# Fitting a nanobody to a Crp/Fnr family regulator

A phenylalanine sits on one of the target's helices, with a glutamate about a turn away on either side. This greasy ring amid charges marks a site on a bacterial transcriptional regulator of the Crp/Fnr family, against which a series of nanobody variants was ranked. Every structure and effect on binding described here was computed, not measured.

Target sequence: MSFKKGQIIFKEGGHPLGIYCVNEGKVKVSHSGQDGKDQIIHLAKNGDVLGYRALLSSEKYNATAVAIDDTKVCFVPKDAFFQVLKTSHGLSLEIIKLLATELRRAVDTITDLAQKPVRERTAEALLFLKETYGFEEDGATIDVVLSREDIANLVGTATETAIRLLSEFKNDKIVEFVGKKIKIIDMAKLVKTANILY

Starting nanobody: QVQLVESGGGLVQAGGSLRLSCAASGSTFDFPAMGWYRQAPGKQRELVAAILRGGRTIYGDFVKGRFTISRGNAKNTVYLQMNSLSVEDTAVYYCAALEIADFPVYRLYWGQGTQVTVSS

In silico complex, binder last:
């Protein structure tokens, strides 16, 4: 299955029909909160599996998956997935590990949002984007196009706050803007600002 | 499971040098960062040096050019060359490795620490 940039792969409130495996591309997974403000809860890359939580719990999707880039996915229908799951103890263990990893991420997200200042979380988000998607050929421009609203929704802050903080990072010579893309010009300062080394 | 093993600590006279080594085992990860922290009695643990993927380095202000962090040929090994040591450098030195997973998940793995003692 192929999705163009901006196309919905699955939508919040929809019934899960199977799971999606990202073959090639970039996907944002978001949950809508108060006043329609989205929170990005996952950024997916090649090899990631999506849509399994709601399928496993027999619930409607609580998140929307949108292609950030042209994306190719493999779809596994729910009947095929559950049949393999019932007959493969090894696959069941891998799903349990995946769910445990997702729980760890949810706990860390709660802690990050509750305790870490937004400036640190914004720097952290840029570092994470670089680790997830890498750099362009110049070795410094993060290889993803996200709007300032998307960055704010990843960080968990107002769009105006994200814009202000990114402008401050530019003024501090931490980043430069290449259109909508962000170039990291001082990685050491970015890491210090993220406060992940203490 | 990642394990960090430090070596190279010990007793040295003021003005002397030591070279600390750290190897990460249990994974062949290319960690986003590896580095050294220290903790003296009665003080908080503080960053001594870190080396990022790509080779950029970060030093604590107290280093003042005396220490150099580097990576070994294997990306899971780091070294700290410590020159012009003084009594104030006496501490337990810890190797650390940064793992970054899905946002916002990151973890610092810690070694057991190696004692560095600088005598006057």

Residues are numbered sequentially along each chain, not by an antibody scheme. Each candidate was made from, and compared with, the best design so far, called the working design.

## 1. F103W

The binder's Phe103, in the CDR3 loop, nestled among target residues Glu124, Ala125, Phe128 and Leu154. Tryptophan in its place ranked far lower. The model could not place this candidate reliably, so crowding by the larger ring is only a guess.

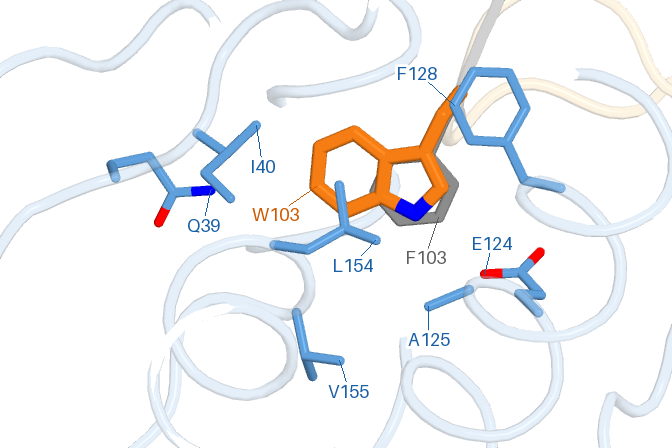
F103W near target Glu124, Phe128 and Leu154, with the old side chain in gray, the new one in orange and target residues in blue. Throughout, dashed lines are the polar contacts of just the one model drawn; the text goes by what most predictions agree on, which may be fewer bonds.

## 2. F103L

F103L put leucine in place of the same ring, beside the target's Phe128 and Leu154. The mutation was predicted to weaken binding greatly. Again no trustworthy arrangement emerged, though the result hinted that hydrophobicity alone was not enough here.

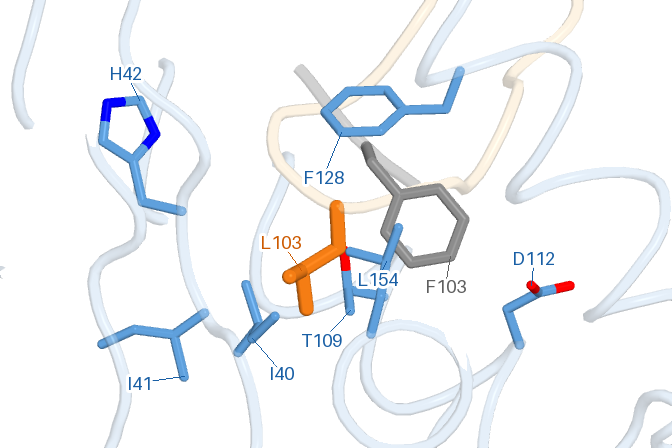
F103L with target His42, Phe128 and Leu154.

## 3. D102W

Asp102 in CDR3 lay against the target's Arg105. Exchanging it for tryptophan gave a much poorer predicted binder. Its placement was too uncertain to interpret, but removing a negative charge beside an arginine was a plausible cost.

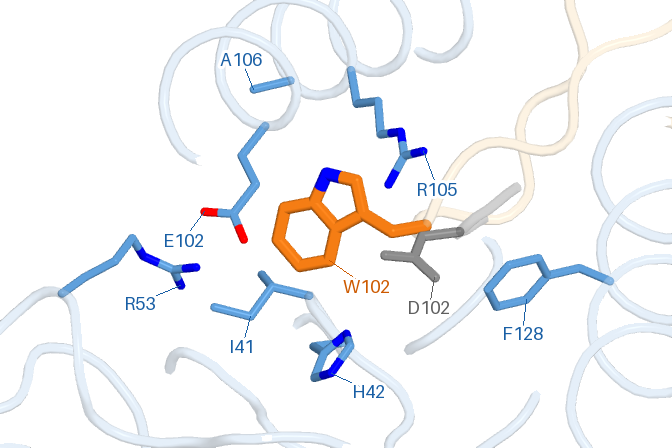
D102W with target Arg105, Ala106 and Phe128.

## 4. A101L and Y106K

Two CDR3 mutations came together, A101L and Y106K. Ala101 had only grazed the target's Phe128, while Tyr106 hydrogen-bonded to target Lys116 and rested on Glu124 and Ile196. The pair was expected to enhance affinity, and both entered the working design.

Leu101 made little more contact than alanine had. Lys106 formed salt bridges with target Asp112 and Glu124 and lay along Phe128 and Ile196, while the binder's Asp102 gained a salt bridge to target Arg105. Pairing with acids probably outweighed repulsion from the target's nearby Lys116, although neither mutation was tested alone.

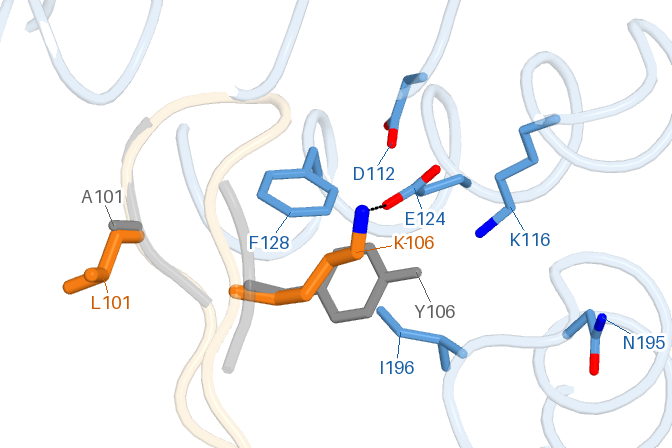
A101L and Y106K with target Asp112, Lys116, Glu124 and Phe128.

## 5. L108F

Further along CDR3, Leu108 touched the target's Tyr198. With phenylalanine there, the nanobody was more likely to bind, by the model, and L108F was carried forward.

The ring reached both Leu197 and Tyr198 in the target's terminal loop, suggesting that a broad, flat side chain suited this surface. Meanwhile the binder's Lys106 lost its salt bridge to target Asp112 and gained a backbone hydrogen bond to target Arg104.

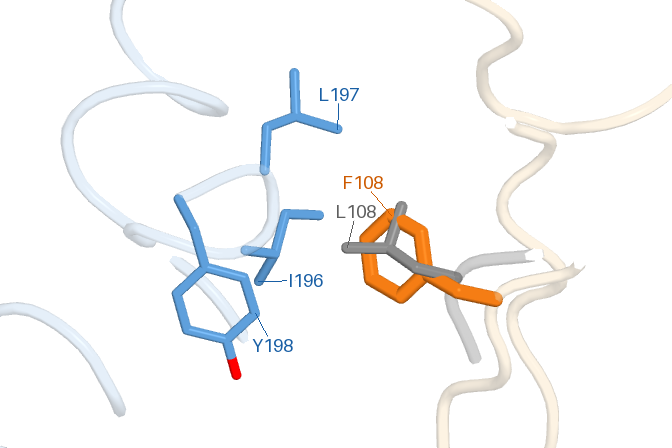
L108F with target Ile196, Leu197 and Tyr198.

## 6. V105W

V105W enlarged a CDR3 valine that sat against Arg104, Arg105 and Asp108 on a target helix. Predicted affinity fell sharply. The tryptophan reached target Thr101 and hydrogen-bonded to Asp108, but the binder's Lys106 lost its backbone hydrogen bond. The extra bulk may have pushed the loop out of position.

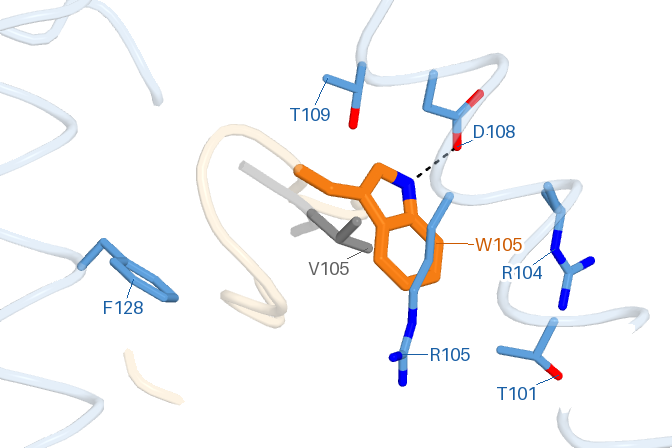
V105W with target Thr101, Arg104, Arg105 and Asp108.

## 7. P104L

The binder's Pro104, which contacted target Asp108, Thr109 and Asp112, became leucine. This candidate ranked lower. Leucine kept the Asp112 contact but otherwise shifted to target Leu113, Arg121 and Glu124, a largely charged setting that perhaps suited a longer greasy side chain poorly.

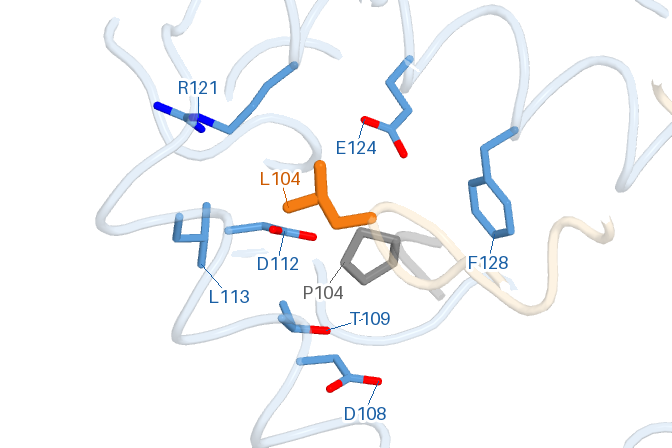
P104L with target Asp108, Asp112, Arg121 and Glu124.

## 8. F108Y

F108Y added a hydroxyl to the binder ring resting on target Leu197 and Tyr198. By the model, binding became much less likely. Tyrosine left both residues for target Ile196, touching it and hydrogen-bonding to its backbone. The new bond apparently could not repay the lost packing.

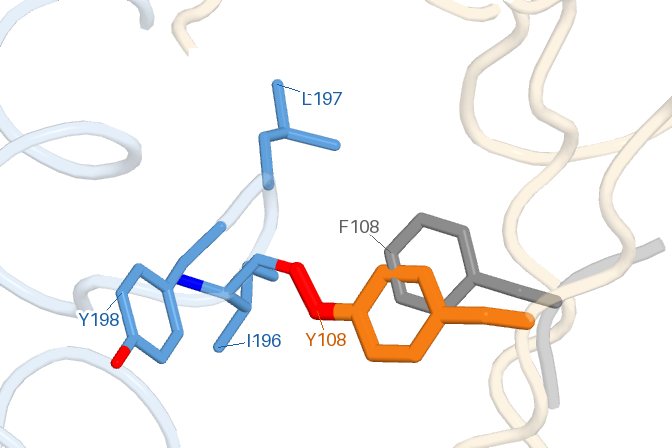
F108Y with target Ile196, Leu197 and Tyr198.

## 9. L52P and I58L

This candidate combined L52P and I58L in CDR2. Leu52 had covered target Met187 and Val191, and Ile58 had met Ala188, Val191 and Lys192. Together the mutations were expected to reduce affinity substantially.

Pro52 no longer reached the target's Met187, and Leu58 lost its Val191 contact. Thinner coverage of this hydrophobic patch, or backbone strain from proline, could explain the drop, but the two mutations' effects could not be separated.

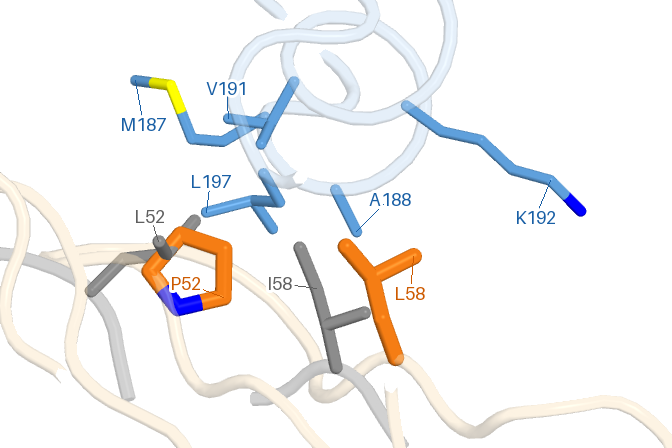
L52P and I58L with target Met187, Ala188, Val191 and Lys192.

## 10. P32F

In CDR1, Pro32 touched only the target's Glu131. Replacing it with phenylalanine made a better predicted binder, which became the working design. The ring kept that contact and extended to target Leu127, Val191 and Ile196, probably burying hydrophobic surface beyond proline's reach. The binder's Phe108, however, slipped off target Leu197.

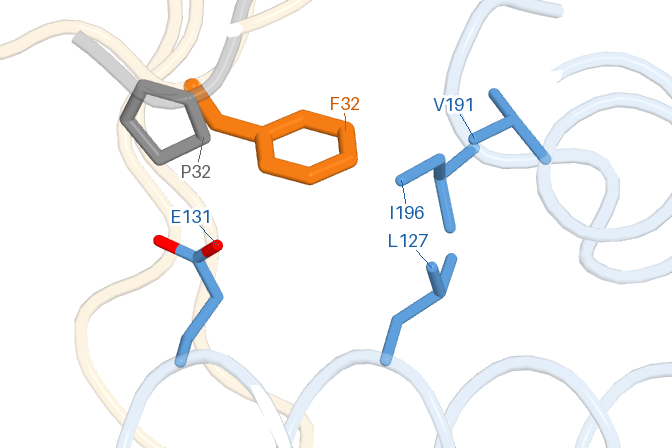
P32F with target Leu127, Glu131, Val191 and Ile196.

## 11. L52N

L52N swapped the CDR2 leucine lying on target Met187 and Val191 for a polar residue of similar size. The candidate ranked far below the working design. No dependable complex was available to inspect, but an amide would be an unlikely match for those greasy partners.

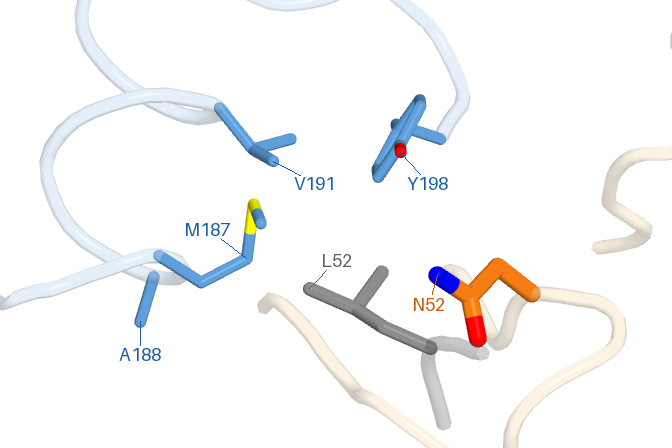
L52N with target Met187, Ala188 and Val191.

## 12. R53N and P104G

R53N replaced a CDR2 arginine that formed a salt bridge with target Glu131 but sat near the like-charged Lys130. Alongside it, P104G removed the proline touching target Asp108, Thr109 and Asp112. Predicted binding was essentially unchanged, and neither mutation was kept.

Asn53 hydrogen-bonded to target Lys130 and Glu131, and the Gly104 backbone to target Glu124. Gains and losses may have cancelled, or each change may have mattered little.

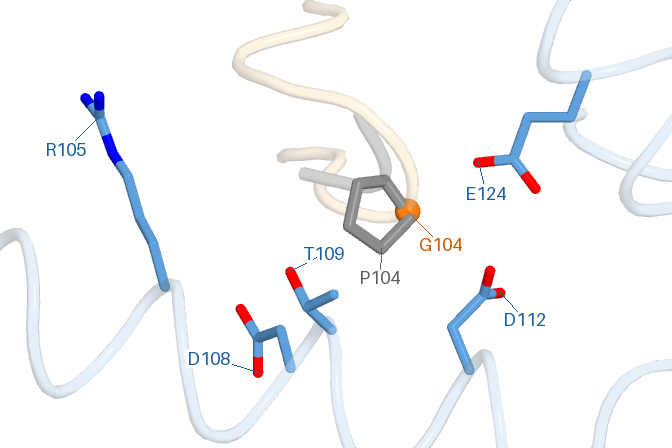
P104G with target Asp108, Thr109, Asp112 and Glu124.

## 13. F103K

F103K introduced a positive charge where the binder's ring met target Glu124, Ala125, Phe128 and Leu154. The model predicted much weaker binding. The nanobody adopted a different pose, with Lys103 forming a salt bridge to target Asp48, possibly because the mostly nonpolar pocket could not accommodate a charge.

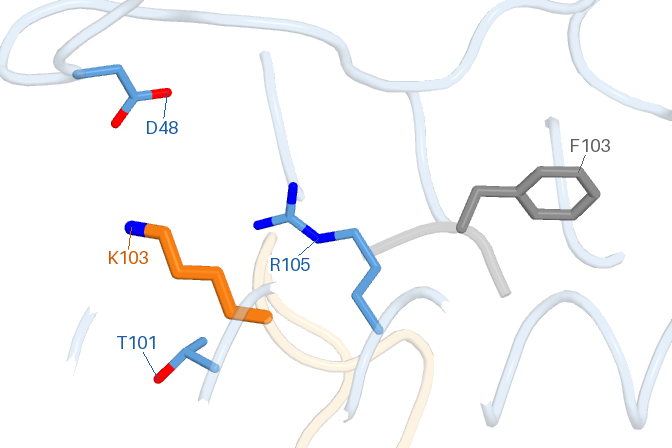
F103K with target Asp48, Thr101 and Arg105, shown with the old binder laid onto the new pose.

## 14. F103W

F103W was tried again in the updated working design, where Phe103 held the same pocket as at the start. It ranked lower. Tryptophan retained target Glu124, Phe128 and Leu154 but lost Ala125, and the binder's Phe32 came away from target Leu127. The larger ring seemed to seat less well.

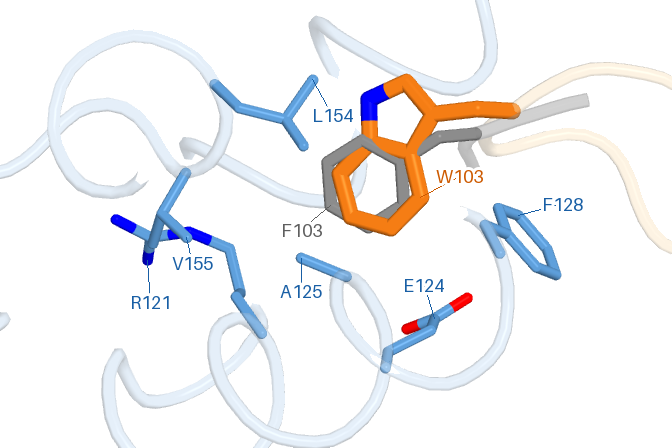
F103W with target Glu124, Ala125, Phe128 and Leu154.

## 15. F103I

F103I substituted a branched side chain for the ring that spanned target Glu124, Ala125, Phe128 and Leu154. The result was a poorer predicted binder. Isoleucine touched only Phe128, so it was probably too short to fill the pocket.

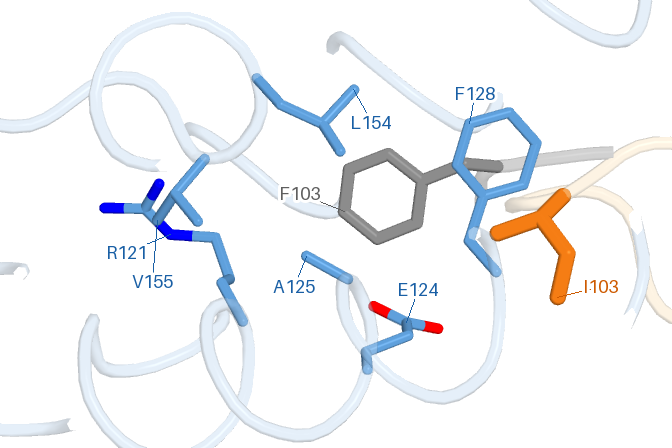
F103I with target Glu124, Ala125, Phe128 and Leu154.

## What this target wants from a binder

The best design overall was candidate 10, carrying P32F, A101L, Y106K and L108F. It ranked far higher than the start, and its interface was predicted with confidence.

Final sequence: QVQLVESGGGLVQAGGSLRLSCAASGSTFDFFAMGWYRQAPGKQRELVAAILRGGRTIYGDFVKGRFTISRGNAKNTVYLQMNSLSVEDTAVYYCAALEILDFPVKRFYWGQGTQVTVSS

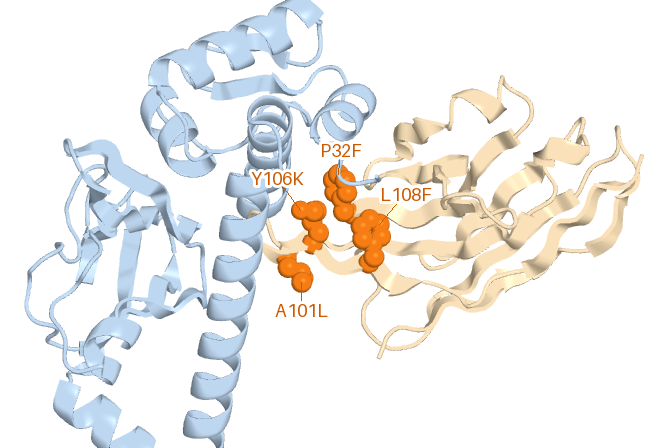
The final complex, with the target in pale blue, the binder in pale orange and side chains that differ from the start as orange spheres.

The predictions favor phenylalanine at binder position 103, against the target's Ala125, Phe128 and Leu154. Larger, aliphatic and charged replacements all ranked lower. They also favor hydrophobic coverage toward the target's C-terminus, with binder Phe32 reaching Val191 and Ile196, binder Leu52 and Ile58 flanking Val191, and binder Phe108 resting on Tyr198.

Around this core, the preferred designs matched charges, pairing binder Asp102 with target Arg105 and binder Lys106 with target Glu124, though the lysine's benefit was seen only together with A101L. The model disfavored tryptophan at binder positions 102 and 105, leucine at 104, asparagine at 52 and tyrosine at 108. At this site, a new hydrogen bond was not enough to raise predicted affinity when it displaced contacts that already fitted.